Antibody Fv variants against a putative acyltransferase from Cyanobacteriota

Target, the putative acyltransferase: MPDVIIRIAQIPTEFPAIAAIRKTVFQEEQAVDPLLEFDGKDETSDHLIAYLNHQAVGTARIRYLDQQTAKIERLAVLSVARGQGIGRKMMEKALEVVASYNISEVIIHAQVYIKPLYQTLEFIEVGDIFIEAGIPHIEMRKKLK

Starting Fv, numbered sequentially along each chain: VH: QVQLQESGPGLVKPSETLSLTCTVSGFSLWSYMWHWVRQAPGKGLEWLGVIWLEDVTKYNTPFTSRLTISVDTSKNQFSLKLSSVTAADTAVYYCARSEDSAFSHWGQGTLVTVSS VL: EIVLTQSPDFQSVTPKEKVTITCRASQSIGTLLHWYQQKPDQSPKLLIKHASTLESGIPSRFSGSGSGTDFTLTINSLEAEDAATYYCQQGLNLPVTFGQGTKLEIK

Co-folded model of the target and the binder:
């Protein structure tokens, strides 16, 4: 079985690996300009990092909007590691982490083509499609116990 | 609190290299994009280039052959070198940090005069 | 490269008047337009980001609007301290570009 480890990253030590994944997925594959990709929120956020066979292949960012609400964003998996459920496992880990901080609601701005993944995690669409960094998105929310 | 401070010689001879350093306090360089912008006397703002992730750069097209931006993480500094200067390079030079594509933090600016 | 054209280049204005400055982009930039104020011998200061979001500490008489290619900075009831040069900047793509500036002077 592949060795998959998903955990809270050590910052700043692991940020170069996170940034490299984000550069490949967002800047190179999706043509997101680096001006928009760096929004000044990385230092105040938690970051997940996913390793597949000791190689960093995925990341997500967890931002705490207030004491009861968190936003999960910047979910990225390198193409060589896709199709192995790593994106889902990172989301499950992120939900576990925010629940441990007594977060009661989680917000995502999902790229529209990835919406089915979040629906299987019981996220519910809110509002209309909007453009963020040039890519169609929809807001989705999940309430936690 | 984030502060940016430019330093370097205020006078540079034509054909030589203009060299400036921006010292950053309050934040590490690792999570932001770091820019140089200049303003010739009586003129508008001109973006020169940017560095991120210690060594990834983008330069404005007119400067690609003359401009080098680099980082010294041990000193929390980033630097500008502009080679083969002429009088047209006389300007106030600013370092700045962008976040979410806007420049929320600027240095105080330093005037560099190119004169024989 | 995205070109930003401001209008007017210069305006002499009376205190308490409403002032409007425009910025036009050569292609659509969504709402990724930012406004700066620069007083003589000072660094630029961010006023408004993303077309309409007022920065913390900026007086409420400043506002921004627009999307796509046409954007407006409004000063509603000008004060003497607002005499400055104003720049727009697009945040969609590298290379970063600025408008040519609009200088406001008090009559």
């Amino acid at each position: 079985m592949p060795d998959v480890i998903i955990r809270i990253a050590q910052i700043p030590t692991e940020f170069p690996a996170i940034a490299a994944i984000r550069k490949t997925v967002f800047q190179e594959e999706q043509a997101v300009d680096p001006l928009l990709e760096f929004d000044g929120k990385d230092e105040t956020s938690d970051h997940l990092i996913a390793y597949l066979n000791h190689q960093a292949v995925g990341t997500a960012r967890i931002r705490y909007l207030d004491q009861q609400t968190a936003k999960i964003e910047r979910l990225a998996v390198l193409s060589v590691a896709r199709g192995q459920g790593i994106g889902r496992k990172m989301m499950e880990k992120a939900l576990e982490v925010v629940a441990s901080y007594n977060i009661s609601e989680v917000i995502i701005h999902a790229q529209v083509y990835i919406k089915p993944l979040y629906q299987t995690l019981e996220f519910i669409e809110v509002g209309d499609i909007f453009i963020e960094a040039g890519i169609p998105h929809i807001e989705m929310r999940k309430k936690l116990k | 609190q984030v502060q940016l401070q430019e330093s370097g010689p205020g006078l540079v001879k034509p054909s030589e290299t203009l060299s400036l350093t921006c010292t950053v306090s309050g934040f590490s360089l690792w999570s932001y994009m770091w820019h140089w912008v200049r303003q010739a006397p009586g003129k508008g703002l001109e973006w020169l280039g940017v560095i991120w992730l210690e060594d990834v750069t983008k330069y404005n097209t007119p400067f690609t052959s003359r401009l080098t931006i680099s980082v010294d993480t041990s000193k929390n500094q980033f630097s500008l070198k502009l080679s083969s200067v002429t009088a047209a390079d006389t300007a106030v030079y600013y370092c700045a940090r962008s976040e979410d594509s806007a420049f929320s933090h600027w240095g105080q600016g330093t005037l560099v005069t190119v004169s024989s | 490269e995205i070109v930003l054209t401001q209008s007017p280049d210069f305006q002499s204005v009376t205190p308490k008047e409403k002032v409007t400055i425009t910025c036009r982009a050569s292609q659509s930039i969504g709402t990724l337009l930012h406004w700066y104020q620069q007083k003589p011998d000072q660094s630029p200061k961010l006023l408004i980001k993303h077309a309409s979001t007022l920065e913390s500490g900026i007086p409420s008489r400043f506002s921004g609007s627009g999307s796509g290619t046409d954007f407006t900075l409004t000063i509603n009831s000008l004060e003497a301290e607002d005499a400055a040069t104003y720049y727009c900047q697009q945040g969609l793509n590298l290379p970063v570009t600025f408008g040519q500036g609009t200088k406001l002077e008090i009559k």

Every structure and binding outcome here is a prediction from a computed model of the interface, not a measurement.

1. The heavy-chain D100M mutant will presumably bind more weakly than the starting design. Asp100, in CDR-H3, rests against target Asp39 and shares a backbone hydrogen bond with target Phe38. With methionine there, the complex cannot be modelled reliably, so the new contacts are unknown. A short polar side chain may help shape the loop for that bond. The starting design remains the working design.

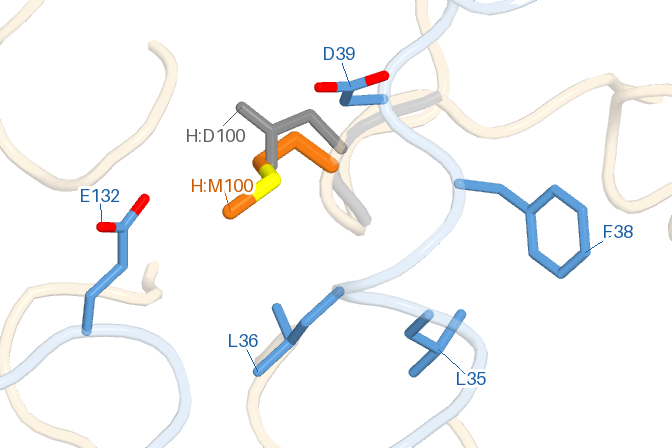
Heavy-chain D100M, with the old side chain in gray, the new one in orange, and target residues including Phe38 and Asp39 in blue. Throughout, dashed lines are the polar contacts of just the one model drawn; the text goes by what most predictions agree on, which may be fewer bonds.

2. When heavy-chain D100H is introduced into the working design, predicted binding declines. No dependable binding geometry emerges to show whether the contacts with target Phe38 and Asp39 survive. Histidine is polar but bulkier than aspartate and lacks its negative charge, which suggests that polarity alone is not enough here. Asp100 stays.

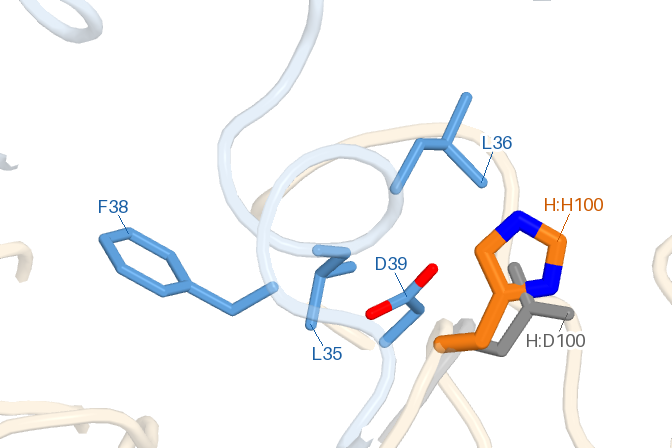
Heavy-chain D100H beside target Leu35, Leu36, Phe38 and Asp39.

3. In the presence of heavy-chain F27R, S31R and Y32D, modelled binding appears diminished. Before these CDR-H1 swaps, Phe27 and Tyr32 both lie against target Glu43, Tyr32 hydrogen-bonds to the backbone of target Gly40, and Ser31 only grazes the surface. The mutant's placement on the target is uncertain. It removes two aromatic rings and adds three charges at once, so no single swap can be blamed, and none is kept.

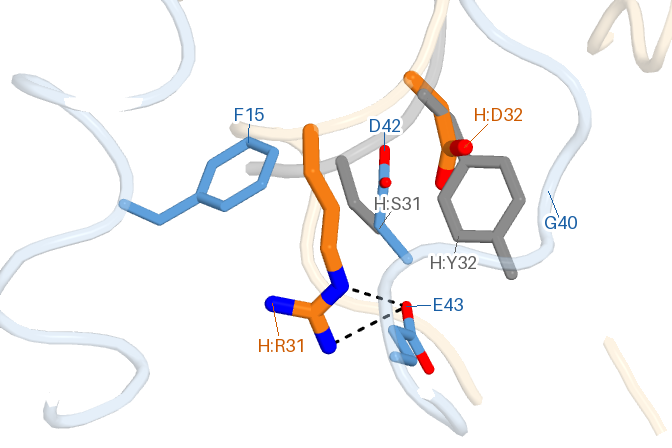
Heavy-chain S31R and Y32D with target Phe15, Gly40, Asp42 and Glu43.

4. What light-chain G91L is expected to do to binding is weaken it severely. Gly91, in CDR-L3, makes only glancing contact with target Leu35 and Leu36, and the leucine mutant has no trustworthy bound arrangement. Although the neighborhood is hydrophobic, other antibody residues already surround target Leu35, so there is probably no room for a branched side chain. Gly91 is retained.

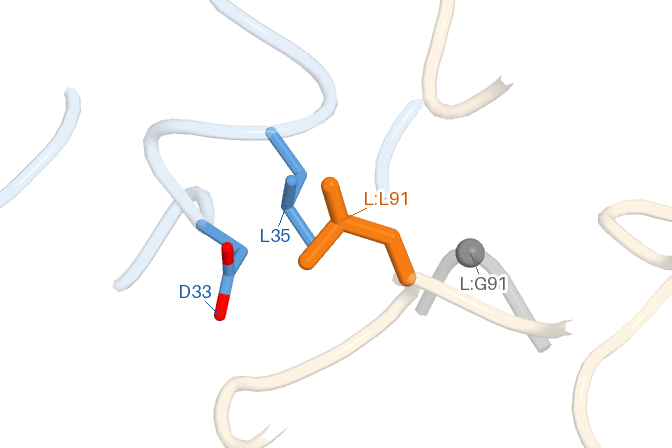
Light-chain G91L laid onto the earlier design's pose, near target Asp33 and Leu35.

5. In the heavy-chain S31G mutant, predicted recognition of the target improves over the working design. Ser31 brushes target Phe15, Phe38, Asp42 and Glu43, and glycine keeps the same faint contacts except the one with Glu43. Nothing new forms, so the contacts do not explain the gain. Glycine may let CDR-H1 settle more comfortably around the neighboring heavy-chain Trp30. S31G joins the working design.

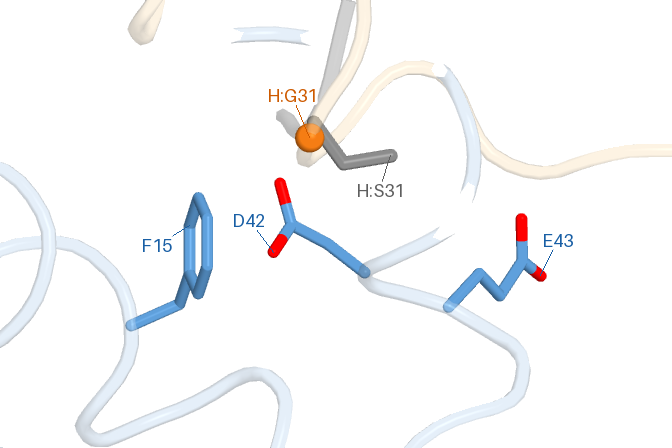
Heavy-chain S31G next to target Phe15, Asp42 and Glu43.

6. Judged against the working design, heavy-chain D100I confers greatly diminished binding in the prediction. Aspartate sits by target Phe38 and Asp39, whereas the isoleucine mutant cannot be placed with confidence. Isoleucine branches close to the backbone and could distort the loop. Together with methionine and histidine, it suggests that this position depends on aspartate's small size, its charge or both. The swap is dropped.

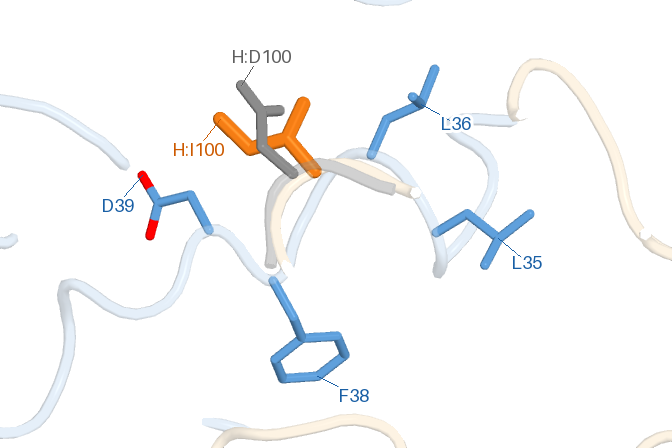
Heavy-chain D100I with target Leu35, Leu36, Phe38 and Asp39.

7. The heavy-chain L53R mutant is predicted to bind far more weakly than the working design. Leu53, in CDR-H2, lies on a nonpolar patch that includes target Ala19 and Phe38. The model gives no reliable picture of the arginine complex. A long, charged side chain is plausibly hard to fit there and costly to strip of water. Leu53 stays.

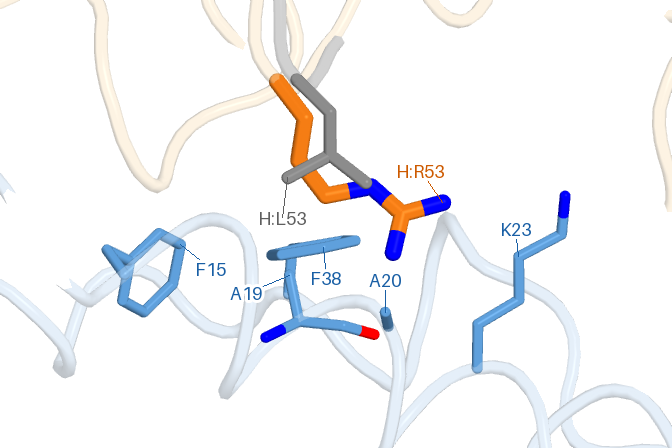
Heavy-chain L53R laid onto the earlier design's pose, among target Phe15, Ala19, Ala20, Lys23 and Phe38.

8. When heavy-chain Y32G is introduced, computed binding improves. In the working design, Tyr32 leans on target Gly40 and hydrogen-bonds to target Glu43, while glycine scarcely reaches Glu43. Contacts are lost, so they cannot account for the result. The ring may carry a cost in fit or loop shape that, among these particular neighbors, outweighs its interactions. Y32G is carried forward with S31G.

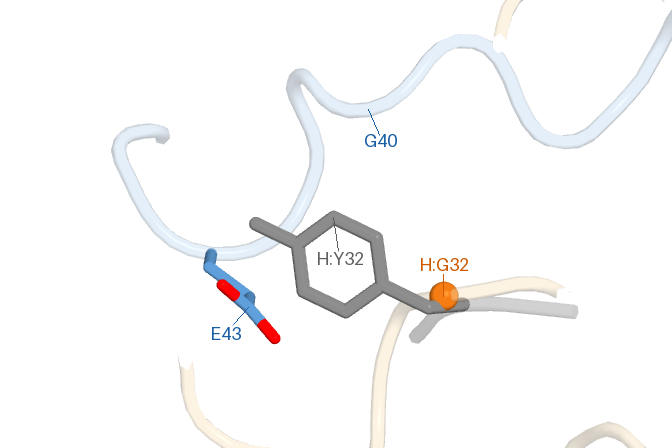
Heavy-chain Y32G beside target Gly40 and Glu43.

9. With heavy-chain G32R present, predicted binding appears sharply diminished. Gly32 only skims target Glu43, and the arginine mutant yields no convincing complex. The nearby target loop carries Asp39, Asp42 and Glu43, so a positive charge might seem suitable. A salt bridge needs the proper geometry as well as opposite charges, however, and arginine may be unable to find it from here. The working design keeps Gly32.

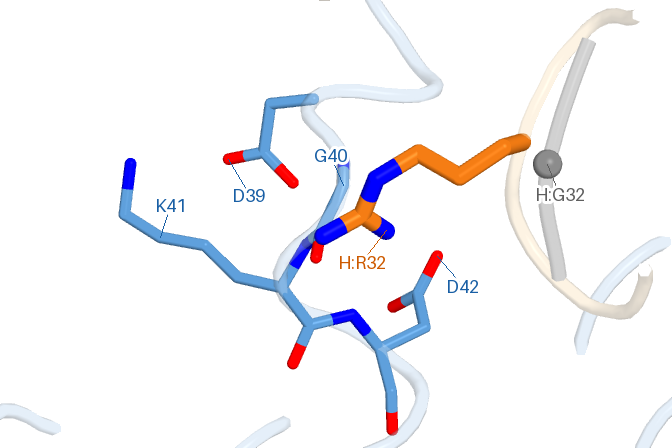
Heavy-chain G32R laid onto the earlier design's pose, by target Asp39, Gly40, Lys41 and Asp42.

10. What heavy-chain L53N does to predicted binding is leave it about as it is. Leucine presses on target Phe15, Ala19 and Phe38, whereas asparagine touches the same residues only lightly. Close hydrophobic packing therefore seems dispensable at this position, and arginine's difficulty more likely comes from length or charge than from the loss of leucine. With no clear gain, Leu53 is retained.

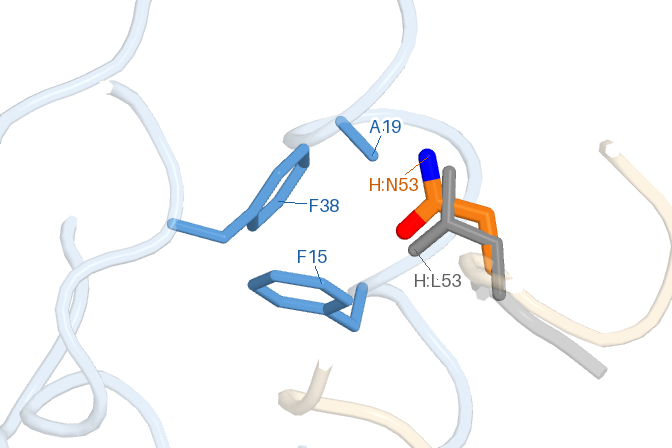
Heavy-chain L53N facing target Phe15, Ala19 and Phe38.

11. In the heavy-chain W30Q mutant, modelled recognition is far poorer than in the working design. Trp30, in CDR-H1, spreads across target Ile11, Pro12, Phe15, Asp42 and Glu43, while glutamine meets only target Pro16. The losses extend elsewhere: heavy-chain Leu53 leaves target Phe38, and target Asp33 loses both its contact with light-chain Asn93 and its hydrogen bond to the backbone of light-chain Leu94. The broad indole ring apparently helps set the orientation of the whole Fv. Trp30 stays.

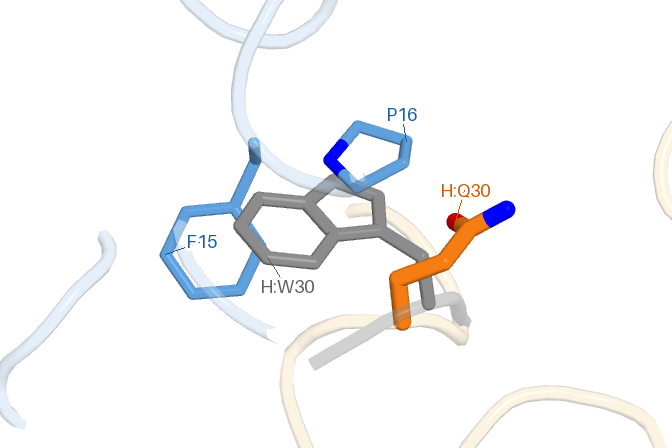
Heavy-chain W30Q with target Phe15 and Pro16, the old binder laid onto the new pose.

12. Judged against the working design, light-chain N93K confers improved predicted binding. At this CDR-L3 position, asparagine and lysine both lie against target Asp33. The partner is unchanged, but a positive side chain now sits beside a negative one. Electrostatic attraction is a reasonable explanation, although no salt bridge appears in the model. N93K enters the working design.

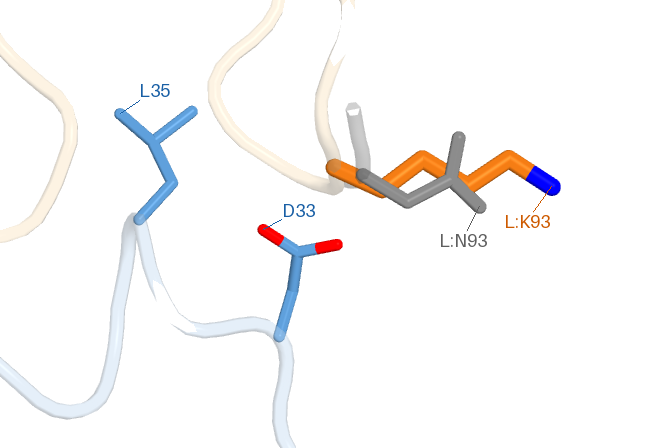
Light-chain N93K alongside target Asp33 and Leu35.

13. The heavy-chain G32Y mutant is expected to show weaker binding than the working design. Gly32 now has no consistent contact with the target. The restored tyrosine lies against target Gly40 and Glu43 and hydrogen-bonds to the latter, and heavy-chain Asp100 regains its backbone bond with target Phe38. These added contacts do not explain the decline, but the result agrees with mutant 8, where glycine is also preferred. The swap is not kept.

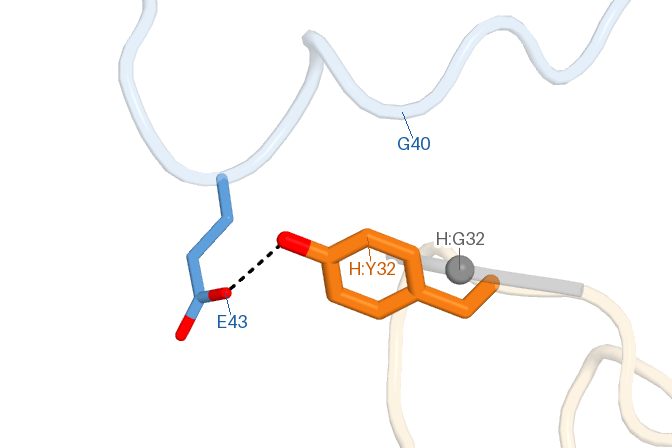
Heavy-chain G32Y beside target Gly40 and Glu43.

14. When heavy-chain G32Y, M33L and V56S are introduced together, predicted binding improves. Tyr32 again meets target Gly40 and hydrogen-bonds to target Glu43. Leu33, in CDR-H1, covers target Pro34, Leu35 and Phe38, as methionine does. In CDR-H2, Ser56 hydrogen-bonds to target Lys23, where valine has no lasting contact. Elsewhere, heavy-chain Trp52 gains a hydrogen bond to target Gln27, heavy-chain Glu99 settles against target Asp39 and Gly40, and heavy-chain Leu53 loses its packing with target Phe15 and Phe38. Since G32Y alone is unfavorable, the gain presumably depends on M33L, V56S or both, perhaps through leucine's more compact shape or serine's hydroxyl. No mutant separates them, and all three swaps are carried forward.

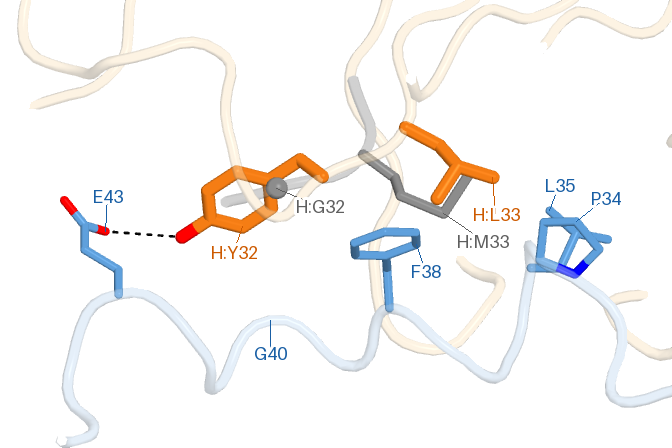
Heavy-chain M33L and G32Y with target Pro34, Leu35, Phe38, Gly40 and Glu43.

15. In the presence of heavy-chain L33Y, computed binding appears greatly diminished. Leucine fits against target Pro34, Leu35 and Phe38, but with tyrosine the model reaches no firm arrangement. This patch accommodates both methionine and leucine, so it probably suits a medium-sized nonpolar side chain and lacks space for a rigid ring tipped with a hydroxyl. Leu33 stays.

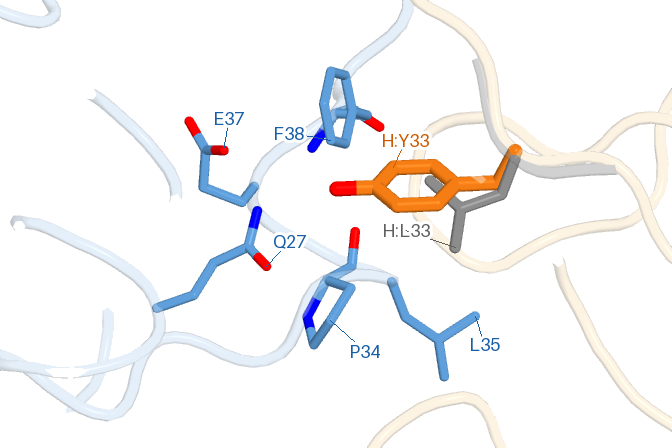
Heavy-chain L33Y laid onto the earlier design's pose, near target Gln27, Pro34, Leu35, Glu37 and Phe38.

16. What heavy-chain S101M is predicted to do to binding is weaken it greatly. Ser101, in CDR-H3, nestles against target Leu35, and their backbones share a hydrogen bond. The methionine complex is too uncertain for its contacts to be read. Backbones this close likely leave little room, and a long side chain could force them apart. Ser101 is retained.

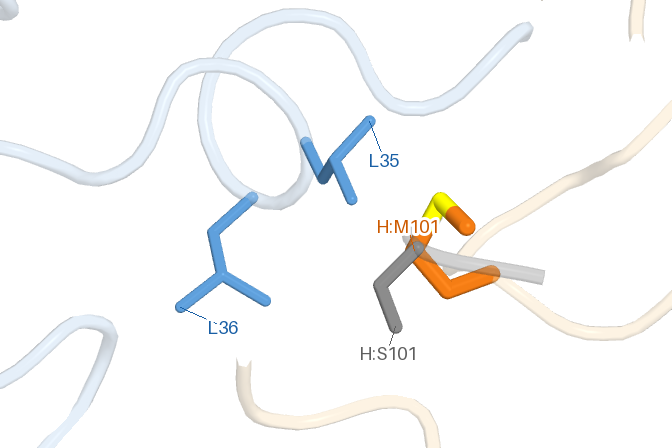
Heavy-chain S101M next to target Leu35 and Leu36.

The best design overall is mutant 14, which is predicted to bind far better than the start and has a confidently modelled interface. It carries heavy-chain S31G, M33L and V56S and light-chain N93K, with heavy-chain position 32 back at its original tyrosine.

Final Fv: VH: QVQLQESGPGLVKPSETLSLTCTVSGFSLWGYLWHWVRQAPGKGLEWLGVIWLEDSTKYNTPFTSRLTISVDTSKNQFSLKLSSVTAADTAVYYCARSEDSAFSHWGQGTLVTVSS VL: EIVLTQSPDFQSVTPKEKVTITCRASQSIGTLLHWYQQKPDQSPKLLIKHASTLESGIPSRFSGSGSGTDFTLTINSLEAEDAATYYCQQGLKLPVTFGQGTKLEIK

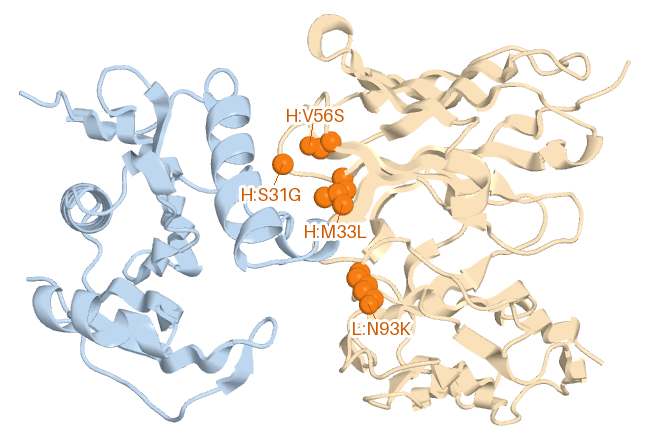
The whole final complex, with the target in pale blue, the Fv in pale orange and the side chains that differ from the start as orange spheres.

The predictions favor a binder that covers two largely nonpolar areas of this target. The area around target Ile11, Pro12 and Phe15 takes the large aromatic ring of heavy-chain Trp30. The area formed by target Pro34, Leu35, Leu36 and Phe38 takes a medium-sized nonpolar residue at heavy-chain 33, supported by heavy-chain Trp52 and light-chain Leu32, Leu94 and Val96. Beside them, the short side chains of heavy-chain Asp100 and Ser101 are favored where CDR-H3 bonds to the target's backbone.

Around this core, the models prefer glycine at heavy-chain 31 and lysine at light-chain 93, next to target Asp33. Serine at heavy-chain 56 offers a hydrogen bond to target Lys23, though its benefit is seen only in combination. Heavy-chain 53 accepts leucine or asparagine. Heavy-chain 32 does better as glycine than as tyrosine in direct comparisons, yet tyrosine is accommodated alongside heavy-chain Leu33 and Ser56, where glycine is untested.

The predictions disfavor trading heavy-chain Trp30 for a smaller polar residue, adding bulk at light-chain 91 or heavy-chain 33, 100 and 101, and placing arginine at heavy-chain 32 or 53. On this target, predicted binding seems to depend more on each side chain fitting the available space than on extra contacts or opposite charge alone.